The target was a DUF3168 domain-containing protein.

Target sequence: MNLSDVSGIVYNRVLANLPVEITPDRFVIASGGLPDDTTEKPGLILTHNPGPWAITTLGGEGVCRRRLRTGNVFLQVRTPAQYGMDTLSIDIADRLARLFEGIWQDRPLIYTDVDVRYQGRDNSWFLTNTVITYEFEEIY

Starting nanobody, numbered sequentially along its chain: EVQLVESGGGLVQTGDSLRLSCAASGSLAEATVTAWFRQAPGKQRELVARVASSGETGYADFAKVRFTISRDTAKQTVYLQMSSLRPEDTAVYYCAVFIGAASYWGQGTQVTVSS

Predicted complex (target, then binder):
Amino acid sequence: MNLSDVSGIVYNRVLANLPVEITPDRFVIASGGLPDDTTEKPGLILTHNPGPWAITTLGGEGVCRRRLRTGNVFLQVRTPAQYGMDTLSIDIADRLARLFEGIWQDRPLIYTDVDVRYQGRDNSWFLTNTVITYEFEEIY
Amino acid sequence: EVQLVESGGGLVQTGDSLRLSCAASGSLAEATVTAWFRQAPGKQRELVARVASSGETGYADFAKVRFTISRDTAKQTVYLQMSSLRPEDTAVYYCAVFIGAASYWGQGTQVTVSS
Repeated sequence: MNLSDVSGIVYNRVLANLPVEITPDRFVIASGGLPDDTTEKPGLILTHNPGPWAITTLGGEGVCRRRLRTGNVFLQVRTPAQYGMDTLSIDIADRLARLFEGIWQDRPLIYTDVDVRYQGRDNSWFLTNTVITYEFEEIY
Repeated sequence: EVQLVESGGGLVQTGDSLRLSCAASGSLAEATVTAWFRQAPGKQRELVARVASSGETGYADFAKVRFTISRDTAKQTVYLQMSSLRPEDTAVYYCAVFIGAASYWGQGTQVTVSS
């Protein structure tokens, strides 16, 4: 498993359990562009923010074969502000967070924390993030 | 790559039932989500129903009671059973398959419901 696999693993987990308000065609990985902003329907954007490496302590070649990779995946829920309330984006983000709470994992990827962070209004959108903290052990 | 062909559309009357079929050229077992969408003239495309690889289904509010999505993996076919059809169900119905971030779409089949 490589660091570049993280987005796909998280994307597949969310896609398989997608809240009904988010249709599959409006769930995108940010590196592939943004959803069509001319529609007034909810959207979901996945962004991966890799974190620091775990410490490797050995100086000898071939002696240390493990490292801990960490980081965050952001699931940004966007709901049209014309709905008049920000609770929909928060509610969708909360339901997404439940996919990653407790001991959930997609081995070798382990979800170590999940949080819901309301970001407020950005022009025509209410924005709320589900923030997933992950780790995985890499053997090299 | 997956090719999808919809069939089963046509002209029906209010209250009729209709079953749409979507034949896939590849294995539906590889699909994370299989879905039906519809688009009426001058309107945005909207989800009708979806089925996940787990078998879990989801429906738009207008479809929850009247429509049923199902999958026959032996025949590589996805179905949409529509009942109690209304004029507002008139649209082109599209089958779609999502494999990770990739999506594959059929050409659509016209459903027209007369009053």

All structures and binding effects here are model predictions, and experiments might tell a different story.

The first variant was A52R, and computed binding went down. Ala52, in the nanobody's CDR2, had rested against Ala16 on a target helix. With arginine there, the complex could not be modelled reliably, so we could only suspect that a long, charged side chain was hard to accommodate.

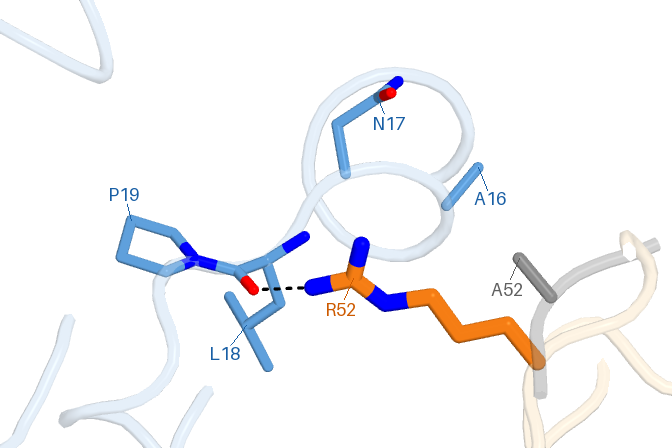
A52R near target Ala16, Asn17, Leu18 and Pro19, with the old side chain in gray, the new one in orange and target residues in blue. Here and below, any dashes link polar atoms that lie close in one sampled model; the text goes by what most predictions agree on, which may be fewer bonds.

T32S, also made on the starting design, was predicted to be very damaging. Thr32 in CDR1 had lain against target Leu15 and Ala16, and the serine variant gave no dependable binding geometry. Serine keeps threonine's hydroxyl but lacks its methyl group, which suggested that nonpolar bulk mattered here.

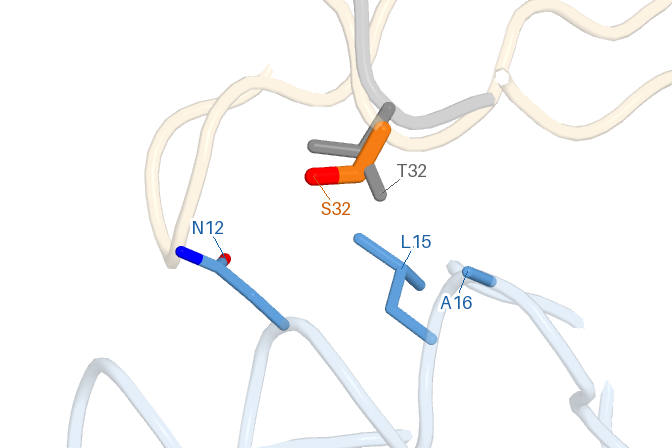
T32S beside target Asn12, Leu15 and Ala16.

A52L was predicted to boost binding greatly, and it became the baseline. Where alanine had met target Ala16, leucine lay against the next residue, Asn17. A medium-sized, uncharged side chain probably covered this end of the helix better than a lone methyl, without arginine's length and charge.

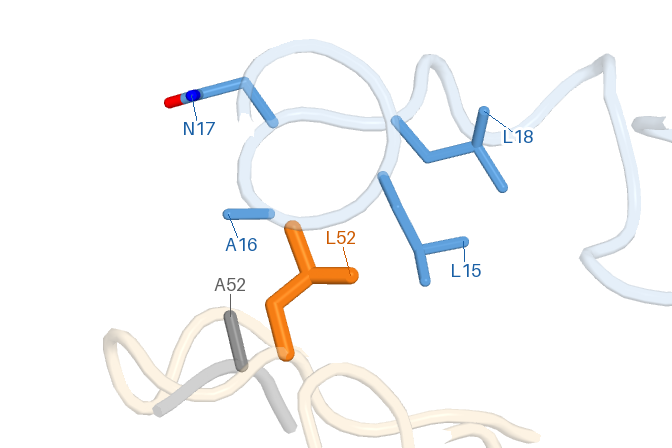
A52L with target Leu15, Ala16, Asn17 and Leu18.

With R50L+Y59F, both in CDR2, computed binding fell steeply. Arg50 had donated a hydrogen bond to the backbone of target Leu18, while Tyr59 only grazed target Val20. The variant's placement was uncertain. Leucine cannot make that bond, but this pair alone could not tell us which change was responsible.

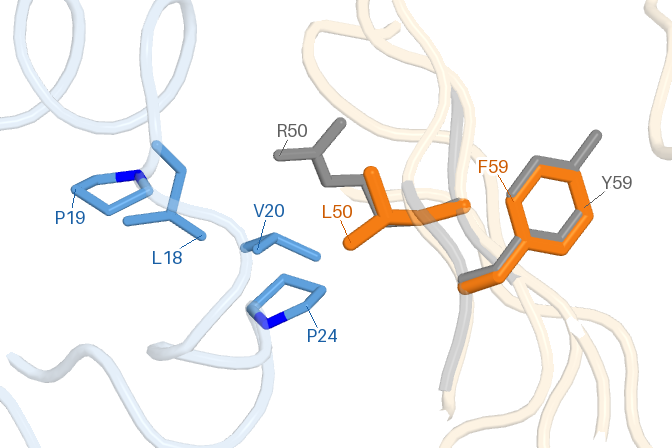
R50L+Y59F laid onto the earlier design's pose, near target Leu18, Pro19, Val20 and Pro24.

V33T+G100L was predicted to bind much worse than the baseline. In CDR1, Thr33 kept valine's contacts with target Leu15 and Pro24. In CDR3, Gly100 had skimmed target Tyr11, Asn12 and Leu15, and Leu100 made a backbone hydrogen bond to Tyr11.

Other contacts shifted too. The nanobody's Leu52 reached Ala16 and Leu18, and its Ser54 bonded to the Ala16 backbone, but Thr32 lost hold of Leu15 and Ala16. That loss may have outweighed the gains.

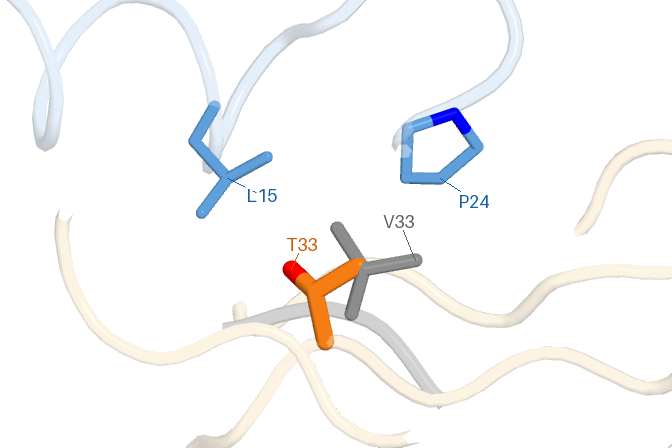
The V33T change of this variant, with target Leu15 and Pro24.

R50L on its own was predicted to diminish binding severely, again leaving no trustworthy model of the complex. Replacing Arg50 was therefore enough for a large loss without Y59F. The likely reason was its hydrogen bond to Leu18: a backbone carbonyl in a target loop offers a partner to arginine's guanidinium group, but none to a hydrocarbon.

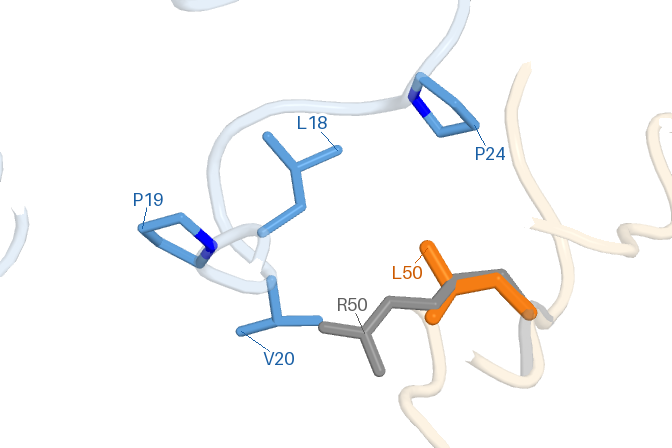
R50L laid onto the earlier design's pose, near target Leu18, Pro19, Val20 and Pro24.

Y59D was predicted to be tolerated, with no real gain, so the baseline stayed. Aspartate, like tyrosine, only brushed target Val20. That an aromatic ring could give way to a small acid suggested this position lay at the margin of the interface.

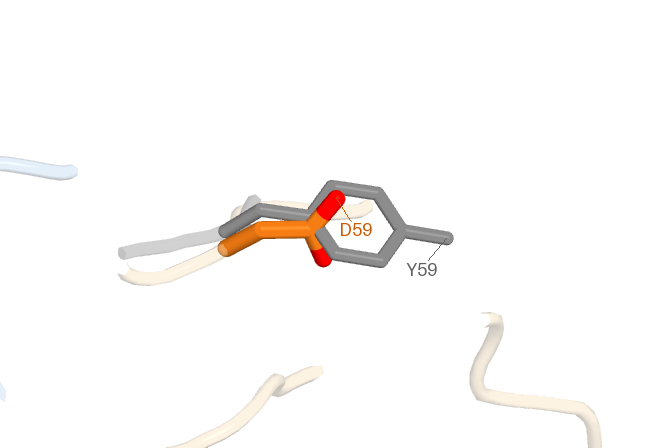
Y59D, with no target residue close enough to be drawn.

Computed binding went up with T32L+F98W, and both changes joined Leu52 in the baseline. Leu32 kept threonine's contacts with target Leu15 and Ala16 and added Asn12, a turn along the helix. In CDR3, Trp98 kept phenylalanine's contacts with target Pro24 and Asp25 and also reached Leu15.

Both larger side chains thus met Leu15, plausibly burying more of its hydrophobic surface. Neither was tested alone, so the credit belonged to the pair.

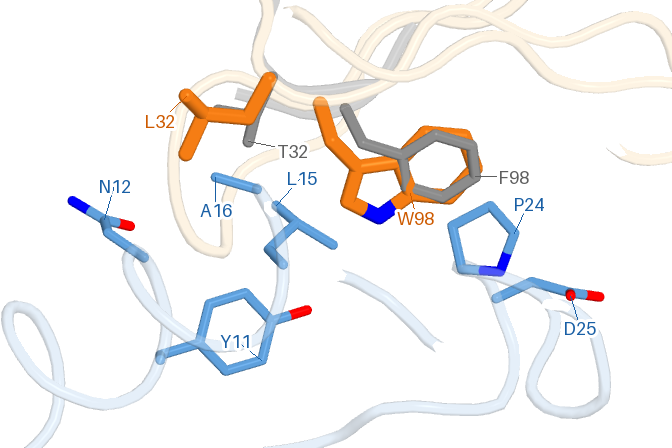
T32L+F98W with target Tyr11, Asn12, Leu15, Ala16, Pro24 and Asp25.

A101S left computed binding about level and was not kept. Both alanine and serine at this CDR3 position leaned against target Tyr11, and the added hydroxyl found no hydrogen-bond partner on the target.

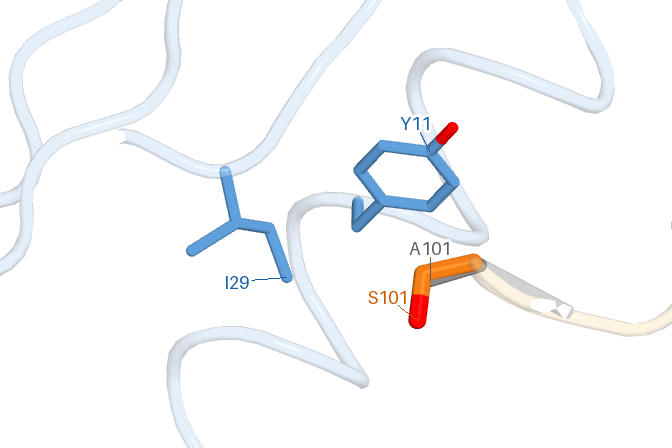
A101S with target Tyr11 and Ile29.

L32S+V33T was predicted to be highly damaging. Leu32 had spanned target Asn12, Leu15 and Ala16, whereas serine reached only Leu15. Thr33 retained the contacts with Leu15 and Pro24 and added a hydrogen bond to the Leu15 backbone. Both changes made a largely nonpolar contact more polar, and the shrunken coverage at position 32 echoed the cost of T32S.

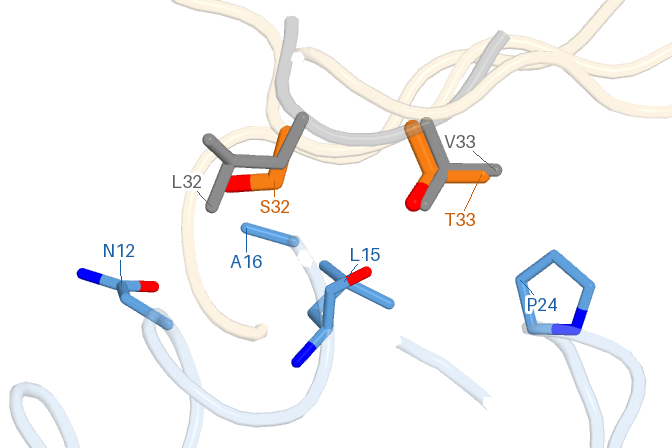
L32S+V33T with target Asn12, Leu15, Ala16 and Pro24.

L32W sent computed binding sharply down. Yet tryptophan touched the same target residues as leucine, Asn12, Leu15 and Ala16, and even added a hydrogen bond to the Asn12 backbone. The contacts did not explain the loss, though the rigid double ring may have fitted the helix surface poorly.

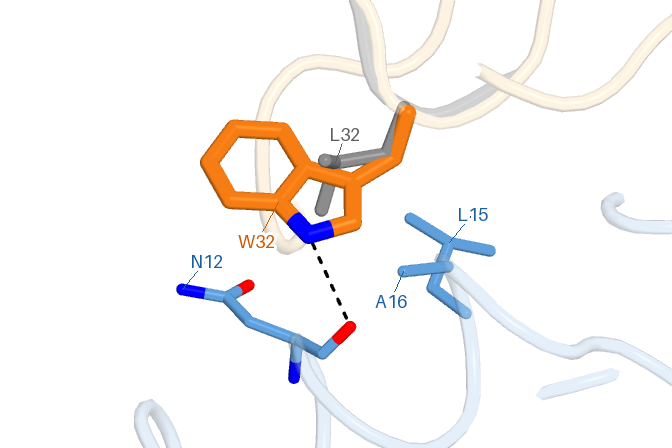
L32W against target Asn12, Leu15 and Ala16.

V33T alone was predicted to bind worse. Threonine preserved valine's contacts with target Leu15 and Pro24 and hydrogen-bonded to the Leu15 backbone, while framework Arg45 gained a backbone hydrogen bond to target Lys41.

Threonine is nearly valine's shape, with a hydroxyl in place of a methyl. Shielding that hydroxyl from water between two nonpolar residues may have cost more than the new bonds repaid. The change probably also contributed to the larger losses of the two pairs that contained it.

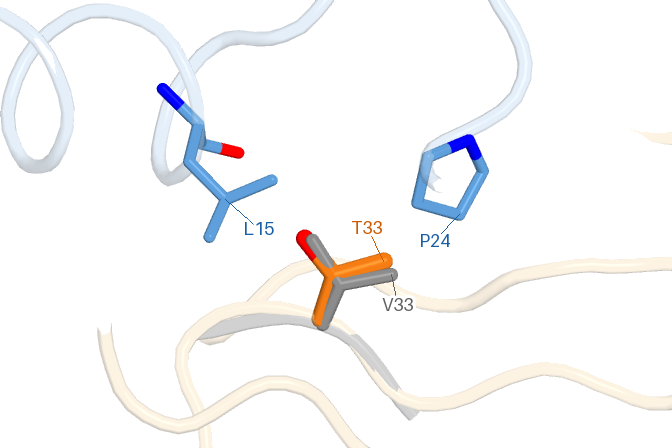
V33T with target Leu15 and Pro24.

For S53R, predicted binding was essentially unchanged, and the baseline stood. Ser53 in CDR2 had only just reached target Ala16, and arginine made no lasting contact with the target. Unlike at neighbouring position 52, it could presumably point into solvent.

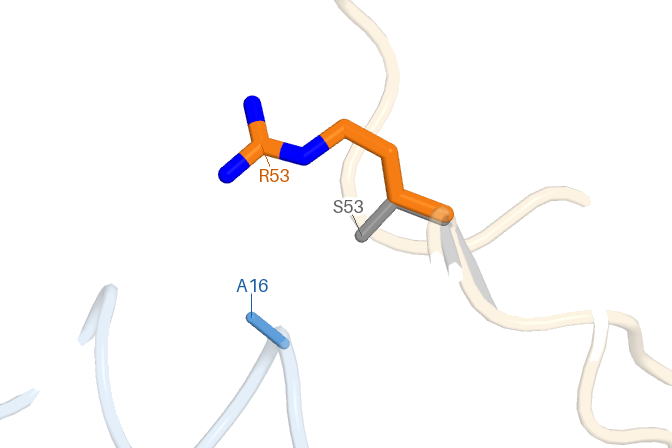
S53R near target Ala16.

L32R+G100E was predicted to diminish binding drastically. Leu32 had covered target Asn12, Leu15 and Ala16, and Gly100 had sat lightly beside Tyr11, Asn12 and Leu15. No reliable arrangement emerged for the variant. Putting charged groups against this helix face was a plausible cause, but the effects of the two changes could not be separated.

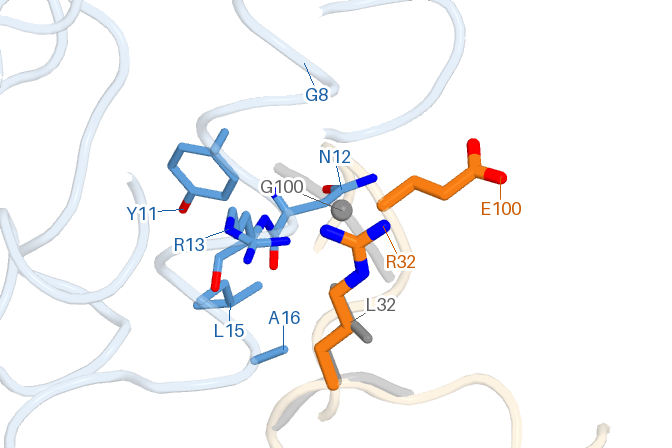
L32R+G100E laid onto the earlier design's pose, near target Gly8, Tyr11, Asn12, Arg13, Leu15 and Ala16.

A101V was predicted to be tolerated but no better, and was left behind. Valine kept alanine's contact with target Tyr11 and extended to Ile29 on a target strand. With serine also neutral, the position appeared to accept various small side chains without rewarding extra contact.

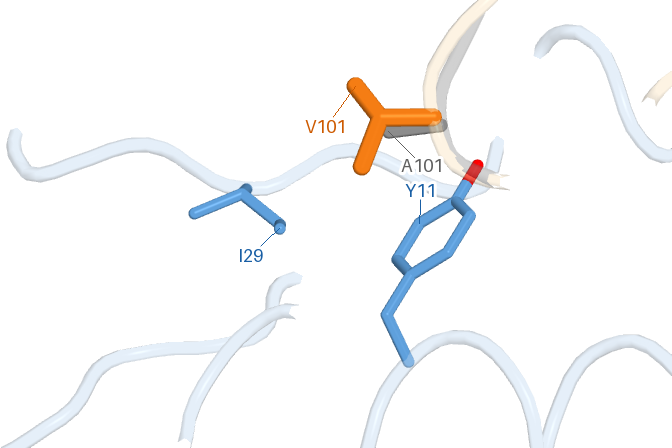
A101V with target Tyr11 and Ile29.

With G100L+A101P, computed binding went down. Pro101 still met target Tyr11, but Leu100 only grazed Asn12, losing glycine's light contacts with Tyr11 and Leu15. Glycine permits backbone angles that other residues disfavor, and proline restricts them, so either change might have disturbed the shape of CDR3.

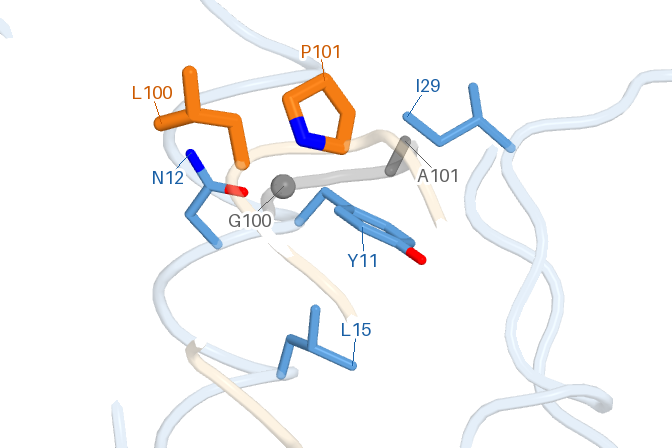
G100L+A101P with target Tyr11, Asn12, Leu15 and Ile29.

W98L+G100N was predicted to bind far worse. Leu98 kept tryptophan's contacts with target Leu15 and Pro24 but no longer reached Asp25. Asn100 exchanged glycine's glancing contacts for a hydrogen bond to target Asn12, and the nanobody's Leu47 and Arg50 came against Pro24. Losing the broad aromatic ring, losing glycine's flexibility, or both could have outweighed those additions.

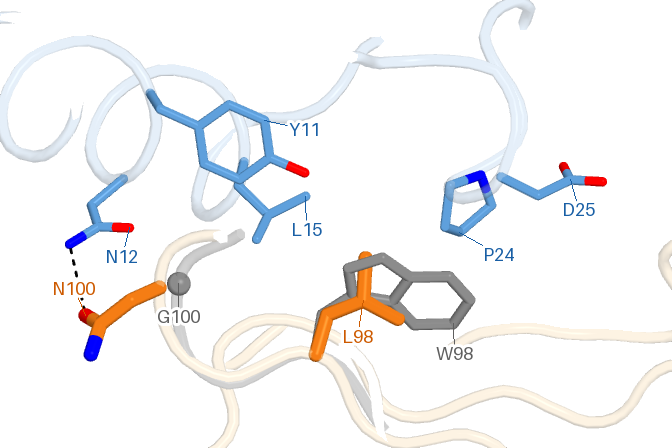
W98L+G100N with target Tyr11, Asn12, Leu15, Pro24 and Asp25.

The best design overall was therefore T32L+A52L+F98W. It was predicted to bind far better than the starting nanobody, and its interface was modelled with confidence.

Final sequence: EVQLVESGGGLVQTGDSLRLSCAASGSLAEALVTAWFRQAPGKQRELVARVLSSGETGYADFAKVRFTISRDTAKQTVYLQMSSLRPEDTAVYYCAVWIGAASYWGQGTQVTVSS

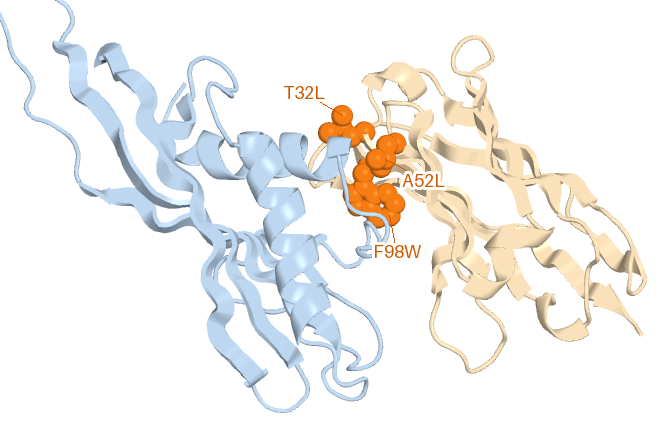
The final complex, with the target in pale blue, the nanobody in pale orange and the side chains that differ from the start as orange spheres.

So what did this target want from a binder? The predictions favored nonpolar coverage of its helix around Leu15 and of the nearby loop at Pro24. That meant leucine at nanobody position 32, valine at 33 and tryptophan at 98, all meeting Leu15, with the tryptophan stretching to Pro24 and Asp25. They also favored leucine at 52 against Asn17, and arginine at 50 to hydrogen-bond with the Leu18 backbone. Framework Phe37 and Leu47 met target Asp25 and Thr23, though neither was varied. Positions 53, 59 and 101 were more forgiving.

The predictions argued against serine or tryptophan at 32, threonine at 33, leucine at 50 and arginine at 52. Keeping Gly100 looked prudent, since every variant that replaced it lost computed binding, although each carried a second change. Extra hydrogen bonds repeatedly failed to bring a predicted gain, and the improvements came with larger hydrophobic side chains that suited the space available.